Biochemist: The target is UPF0102 protein EDF61_102359: MQTAKQRLGTDGEQAAAAFLTGQHYEILDRNWRCPAGELDLVARAGNGQITAVEVKTRSSQRYGSGFEAISAAKFCRLNRLLISWAQCHRMFLAELRVDIVEVYLTATGFECRLHENVRS

The starting binder is a nanobody: QLQLVESGGGLVQAGGSLRLSCTASGRANSMGWFRQGPGKEREFVALIRFDRGGTYYADSVKGRFTISRDNAKNTLYLQMNSLKSEDTAVYYCAAISYDGTIYIAHFNWGKGTRVTVSS

Predicted structure:
């Protein structure tokens, strides 16, 4: 059984994945886990780069507060996890890339905002 | 704002076919279908892009389901063939509208239409 908070996070991740698919991303993996942590999404962006995509679901009460950067620690962890994912799947990463999709709850769905190739 | 109304759900025997429809009150850049089965999370089914074309399907429905639209009627369809009991779910029409220069998109979904596949 899912709580209301869990349903919001799950629906938000589904919305983010659909949004990225519409932006020419190919979703390669979802909720990938290893002993070191987890990745929300791994995708191939429209330019061919493989990216970790962090999905940040926010309540409507935080709507309009502006982009909230990830910490340096989180950024480093996501890059390490992406390397681990690539090794596990025997894929070559020419560059490390982290994208963020912010997902805000609205009355009829979600608003998604893509931030490409972010840095700490 | 963008309103989505699904129809066409119902009871159908395994192996049968059903066509879902969705009307939208405005423009969208992409539209698609999601579903939520009993005790399961909502999951992606299919998506169609309007601006450059292209259709996308979940592996579980590929080859059995076909997404399409009628531009004249502003209507999205999901043709479901070779239905299985695991296709039993509430099916939601979804729309994605992209906004502006910073990749902002609005994702909306309707209230859903129930599909029950019986043996």
């Amino acid at each position: 059984m899912q709580t209301a908070k869990q349903r919001l996070g799950t629906d938000g991740e589904q919305a983010a994945a659909a949004f990225l698919t519409g932006q020419h991303y190919e979703i390669l993996d979802r909720n990938w886990r290893c002993p070191a942590g987890e990745l929300d999404l791994v995708a191939r962006a429209g330019n061919g780069q493989i990216t970790a995509v962090e999905v940040k679901t926010r309540s409507s009460q935080r709507y309009g507060s502006g982009f909230e950067a990830i910490s340096a620690a989180k950024f480093c962890r996501l890059n390490r996890l992406l390397i681990s994912w690539a090794q596990c799947h025997r894929m070559f990463l020419a560059e490390l890339r982290v994208d963020i999709v912010e997902v805000y709850l609205t009355a009829t769905g979600f608003e998604c905002r893509l931030h490409e190739n972010v840095r700490s | 704002q963008l309103q989505l109304v699904e129809s066409g759900g119902g009871l159908v025997q395994a192996g049968g076919s059903l066509r879902l429809s969705c009307t939208a009150s405005g423009r969208a850049n992409s539209m698609g279908w999601f579903r939520q089965g009993p005790g399961k999370e909502r999951e992606f089914v299919a998506l169609i892009r309007f601006d450059r074309g292209g259709t996308y399907y979940a592996d579980s429905v590929k080859g059995r389901f076909t997404i399409s639209r009628d531009n004249a009627k502003n209507t999205l369809y999901l043709q479901m063939n070779s239905l299985k009991s695991e296709d039993t779910a509430v099916y939601y029409c979804a729309a994605i509208s992209y906004d502006g220069t910073i990749y902002i998109a609005h994702f909306n979904w309707g209230k859903g239409t129930r599909v029950t596949v019986s043996s």

Where do they meet?

Structural biologist: Every structure and binding effect here is a computed prediction, not a measurement. Numbering runs sequentially along each chain, with no antibody scheme. The target offers a helix, T10 to Q23, followed by H24, and a strand, F110 to L114, flanked by loop residues T108 and E116. Binder residues Y103 to W109 run alongside that strand, pairing backbone to backbone, while others, including F34, Y56 and I96, rest against the helix. Each trial alters the best binder so far, the template, and is compared with it.

Biochemist: Predicted gain, loss or no change from F107R?

Structural biologist: A large predicted loss. The binder's F107 lies against target A15, A18 and F110, between helix and strand, and its backbone hydrogen-bonds to that of F110. The variant has no reliable pose, but presumably a charged arginine is costly to bury among these nonpolar side chains.

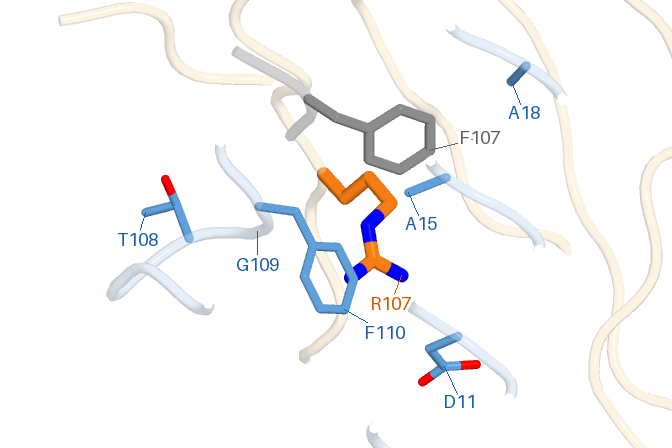
F107R laid onto the template's pose, with the old side chain gray, the new one orange and target residues, including A15, A18 and F110, blue. These views use one predicted model apiece and draw its polar contacts as dashes; some don't hold up in repeat predictions, and the text doesn't count them.

Biochemist: So if I introduce A105V, does predicted binding go down?

Structural biologist: Yes, it is predicted to drop sharply. The binder's A105 touches target F19 and pairs its backbone with C112. With valine, the binder cannot be placed confidently. Valine is also hydrophobic, so I suspect its branched side chain needs more room than the paired backbones allow.

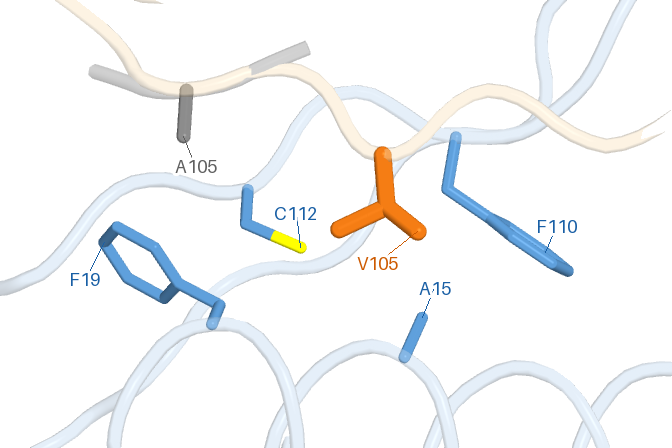
A105V overlaid on the template's pose, near target A15, F19, F110 and C112.

Biochemist: Could A105N boost the binder's affinity?

Structural biologist: No, computed binding falls a long way, and the pose is again uncertain. Asparagine would put a larger, polar group where alanine's methyl meets target F19. Together with valine, it suggests a tight space.

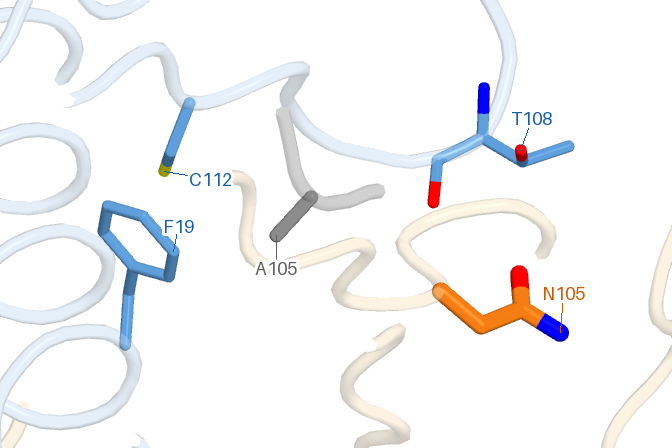
A105N overlaid on the template's pose, with target F19, T108 and C112.

Biochemist: Would I104M hurt how this binder sticks?

Structural biologist: Yes, it's predicted to hurt, though less severely. The binder's I104 leans on target E111 and R113, and methionine yields no dependable pose to compare. Beta-branched isoleucine favors an extended backbone, so a flexible methionine may support the strand pairing less well.

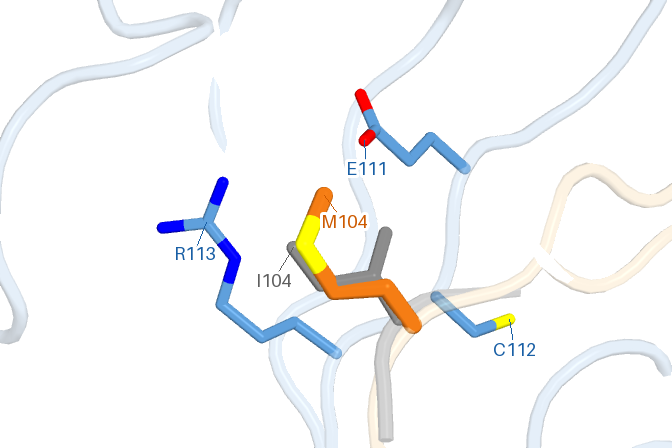
I104M beside target E111, C112 and R113.

Biochemist: Which direction does affinity move with N108Y?

Structural biologist: Steeply downward, in the prediction. The binder's N108 hydrogen-bonds to the target's T108. The variant's placement is unresolved, so I can only infer that a large, rigid ring is hard to fit against this loop.

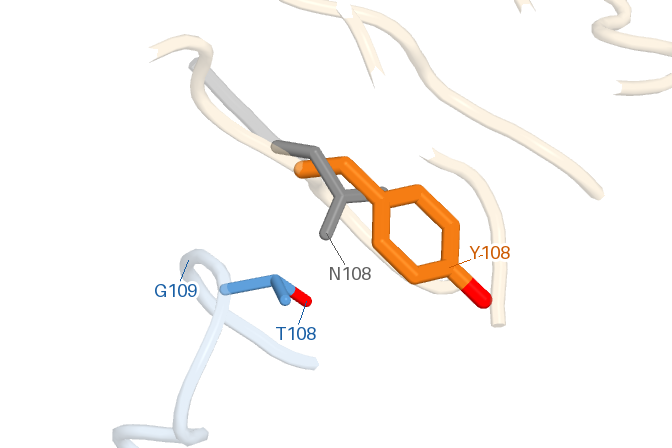
N108Y next to target T108 and G109.

Biochemist: Would R52W strengthen the binder's grip?

Structural biologist: No, the modelled grip is much weaker. The binder's R52 lies against target H24 and hydrogen-bonds to it. Tryptophan can stack with histidine in principle, but no convincing complex emerges. Its bulky indole may be awkward at this end of the helix.

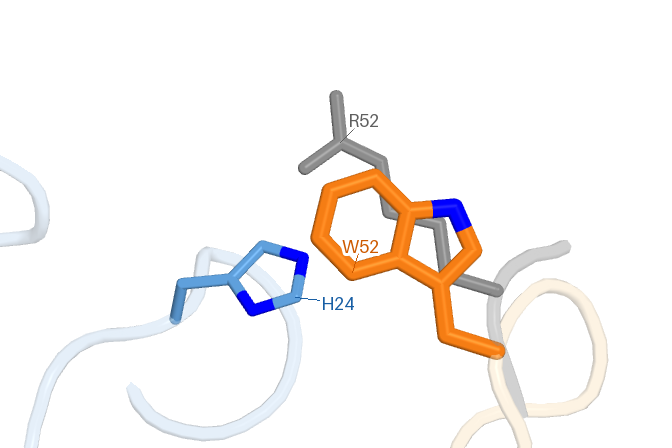
R52W with target H24.

Biochemist: Gain, loss or no change from Y103P?

Structural biologist: A heavy loss is predicted, with no trustworthy pose. The binder's Y103 contacts target L114 and E116 and pairs with the L114 backbone. Proline removes the aromatic ring, lacks a backbone NH and restricts the chain's shape, any of which could undo the pairing.

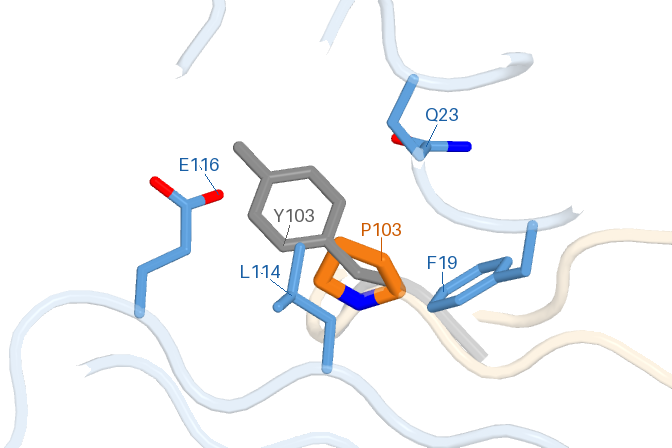
Y103P among target F19, Q23, L114 and E116.

Biochemist: If I introduce D99K, still on the starting design, does binding go down?

Structural biologist: No, predicted binding goes up greatly. The binder's D99 has no steady partner on the target, whereas K99 forms a salt bridge with target E111. Reversing the charge plausibly replaces repulsion from that glutamate with attraction. D99K joins the template.

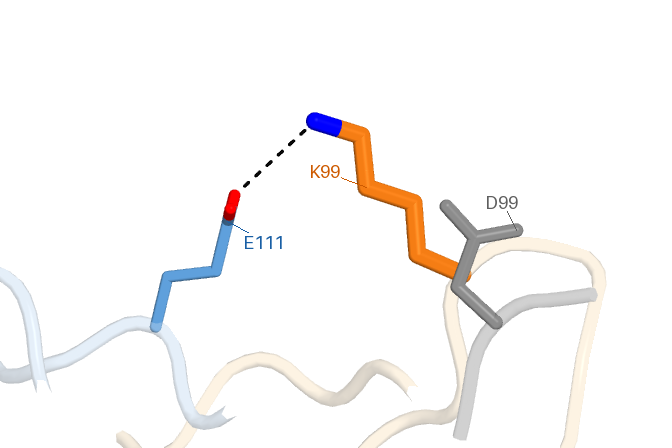
D99K with target E111.

Biochemist: Could H106N boost affinity?

Structural biologist: Yes, it is expected to boost binding. Histidine and asparagine both only graze target F110 and E111, so their own contacts explain little. The binder's K99 now also nestles against E111, which hints at an indirect benefit. H106N is carried forward with D99K.

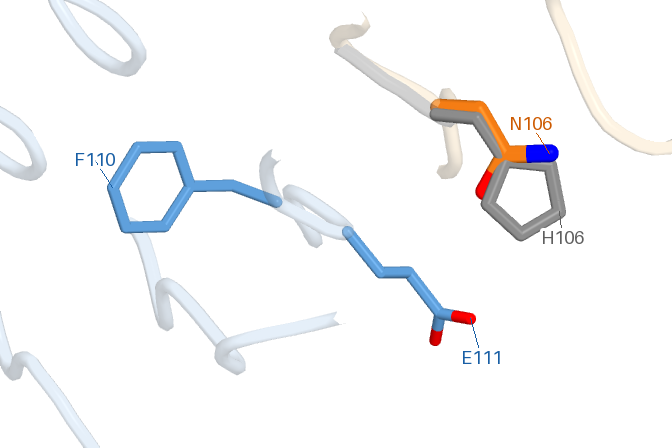
H106N beside target F110 and E111.

Biochemist: Would Y98T hurt how it sticks?

Structural biologist: Yes, it's predicted to hurt badly. The binder's Y98 hydrogen-bonds to the backbone of target G22 and lies along Q23, while threonine scarcely reaches Q23. The binder also loses K99's packing against E111 and the backbone hydrogen bond from I102 to Q23. Tyrosine's long side chain may brace the surrounding loop.

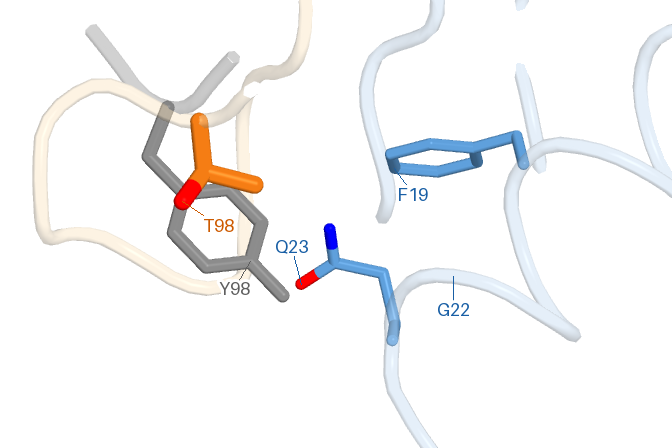
Y98T with target F19, G22 and Q23.

Biochemist: Which way does affinity move with R52D?

Structural biologist: Upward, by the prediction. In this template R52 just rests on target H24. Aspartate hardly touches that histidine, but its binder neighbor D51 gains a hydrogen bond to it. A shorter side chain at 52 may let D51 settle into place. R52D enters the template.

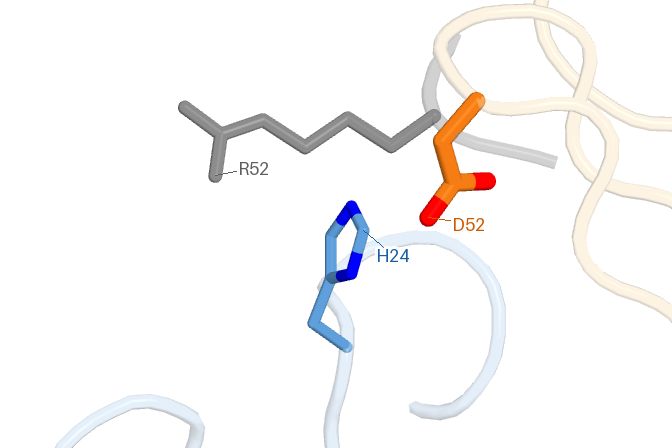
R52D with target H24.

Biochemist: Would I102P strengthen the grip?

Structural biologist: No, modelled binding stays roughly where it was. The binder's residue 102 hydrogen-bonds to target Q23 through its backbone, and proline preserves that bond. Unlike position 103, this spot apparently accepts proline's constraints. The template keeps isoleucine.

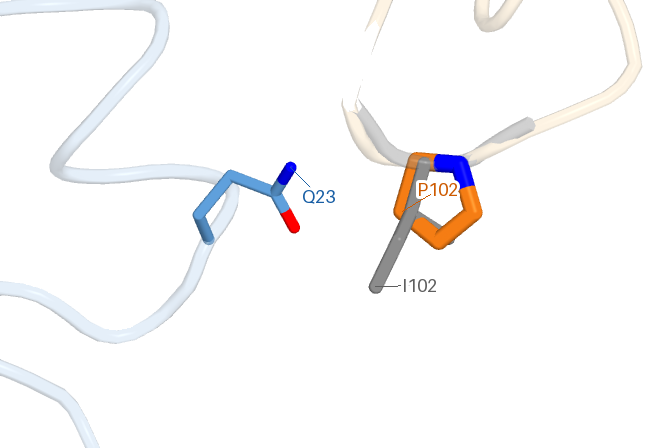
I102P next to target Q23.

Biochemist: Gain, loss or no change from F107S?

Structural biologist: A large computed loss. The phenylalanine's contacts with target A15, A18 and F110 vanish, and serine merely brushes target A107 and T108. The binder shifts, so that its G100 and I102 pair with target C112 and F110, and I102 meets A15. Its Y98 leaves G22 and Q23, and the K99 salt bridge breaks. The phenyl ring seems to hold the strands in register.

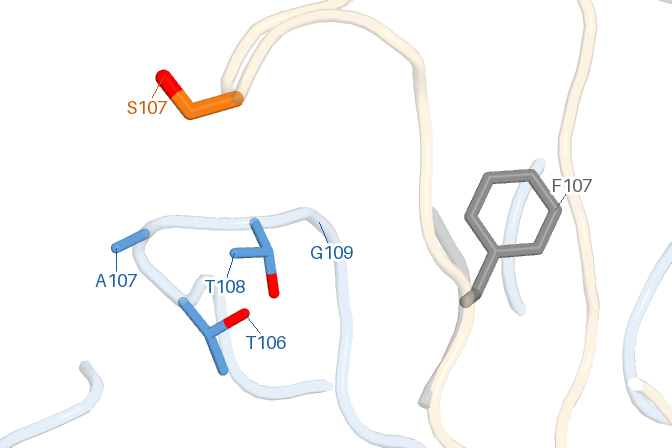
F107S with the old binder laid onto the new pose, near target T106, A107, T108 and G109.

Biochemist: So if I introduce Y98N, does binding go down?

Structural biologist: Yes, predicted binding drops steeply. Asparagine keeps a hydrogen bond to target Q23, but loses tyrosine's packing there and its bond to the G22 backbone. The binder's F34 also comes off target Q14. As with threonine, polarity seems insufficient without the ring's reach and surface.

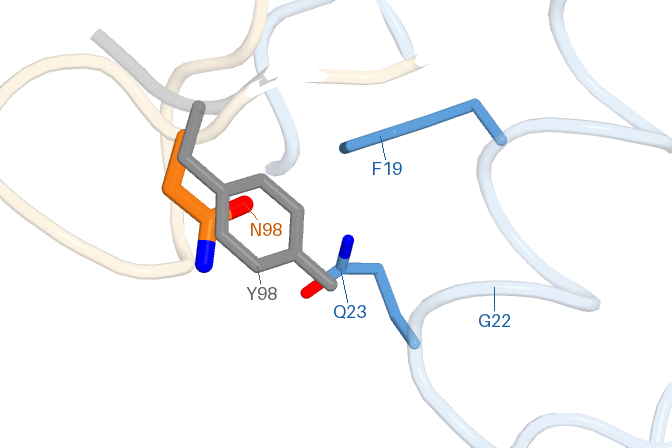
Y98N with target F19, G22 and Q23.

Biochemist: Could R49W boost affinity?

Structural biologist: No, it is expected to reduce binding greatly. The binder's R49 lies across target G22 and H24, hydrogen-bonding to H24 and the T21 backbone. Arginine suits the end of a helix, where backbone carbonyls are available to donors. Tryptophan gives no reliable pose and probably cannot reproduce that arrangement.

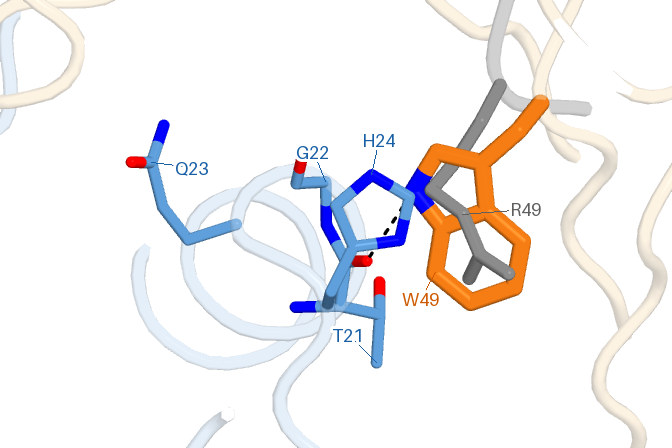
R49W beside target T21, G22, Q23 and H24.

Biochemist: Would F107H hurt how the binder sticks?

Structural biologist: Yes, it's predicted to hurt a great deal. Histidine abandons the patch formed by target A15, A18 and F110 and hydrogen-bonds to the T106 backbone. The binder moves, losing Y98's hold on G22 and Q23 and K99's salt bridge to E111. A smaller, polar ring appears to be a poor substitute on this hydrophobic surface.

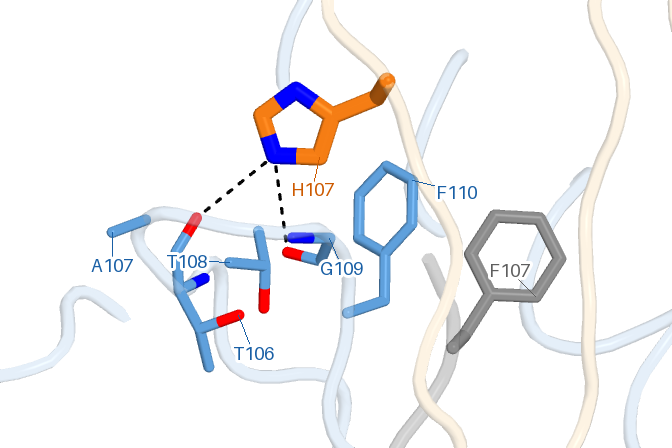
F107H with the old binder laid onto the new pose, showing target T106 through F110.

Biochemist: Which direction does affinity move with N108L?

Structural biologist: Nowhere much; predicted affinity stays put. Leucine trades the hydrogen bond to target T108 for packing against it, while the binder's Q1 stops packing there. That bond looks replaceable, which supports size or shape as the earlier problem with tyrosine. The template retains N108.

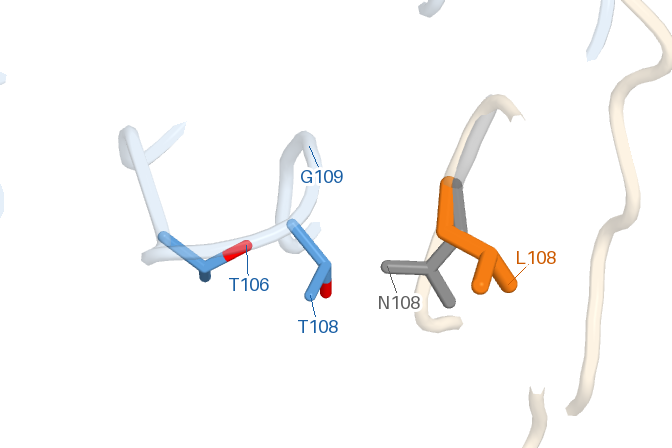
N108L near target T106, T108 and G109.

Biochemist: Would N106S strengthen the grip?

Structural biologist: No, computed binding is about level. Serine, like asparagine, only skims target F110 and E111. Either small polar residue seems to serve, and N106 stays.

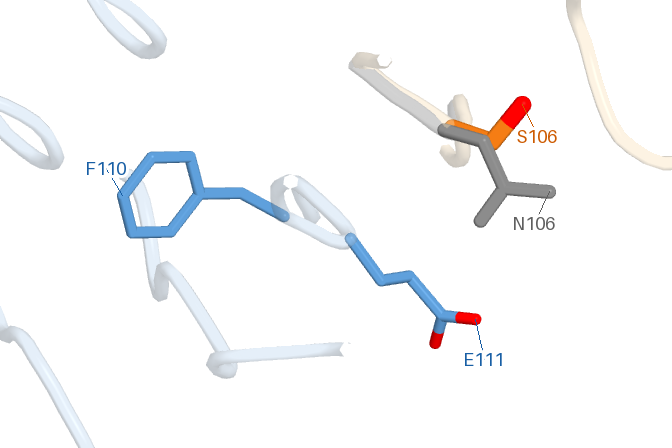
N106S beside target F110 and E111.

Biochemist: Gain, loss or no change from R49Y?

Structural biologist: A large predicted loss, and the binder's placement becomes uncertain. Like tryptophan, tyrosine lacks arginine's charge and flexible reach, so it probably cannot match the contacts with target T21, G22 and H24. R49 stays.

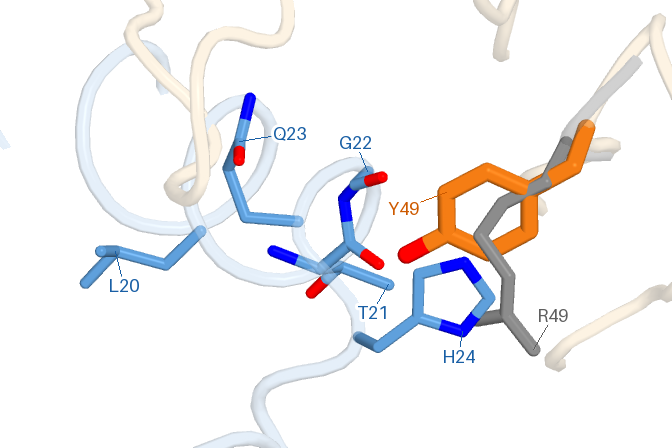
R49Y overlaid on the template's pose, with target L20 through H24.

Biochemist: Which design comes out best overall?

Structural biologist: The one carrying D99K/H106N/R52D, predicted to bind far better than the start, with a confidently modelled interface. Its sequence is: QLQLVESGGGLVQAGGSLRLSCTASGRANSMGWFRQGPGKEREFVALIRFDDGGTYYADSVKGRFTISRDNAKNTLYLQMNSLKSEDTAVYYCAAISYKGTIYIANFNWGKGTRVTVSS

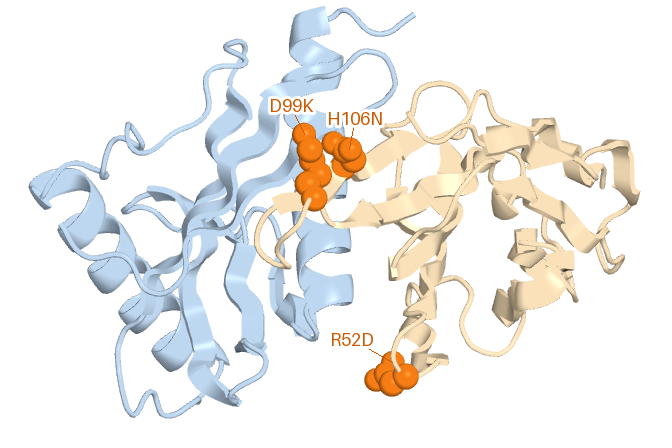
The whole final complex, with the target pale blue, the binder pale orange and the side chains of D99K/H106N/R52D as orange spheres.

Biochemist: What does this target want from a binder?

Structural biologist: The predictions favor a binder strand paired with the target's, through the backbones of binder Y103, A105, F107 and W109. Along it, they favor phenylalanine at 107 for the hydrophobic patch between helix and strand, a tiny alanine at 105 against target F19, and isoleucine over methionine at 104. At the helix's end, they favor long hydrogen-bonding side chains: binder Y98 for target G22 and Q23, and binder R49 for target T21 and H24. They also prefer a positive lysine at 99 opposite target E111, a small polar residue at 106, and a short aspartate at 52, alongside the D51 that bonds to target H24.

The binder substitutions to avoid, on these predictions, are polar or charged residues at 107, larger ones at 105, proline at 103, short replacements at 98, and bulky aromatics at 49, 52 or 108. There is more freedom where the contact survives the change, as with proline at 102 or leucine at 108, though neither is expected to add affinity.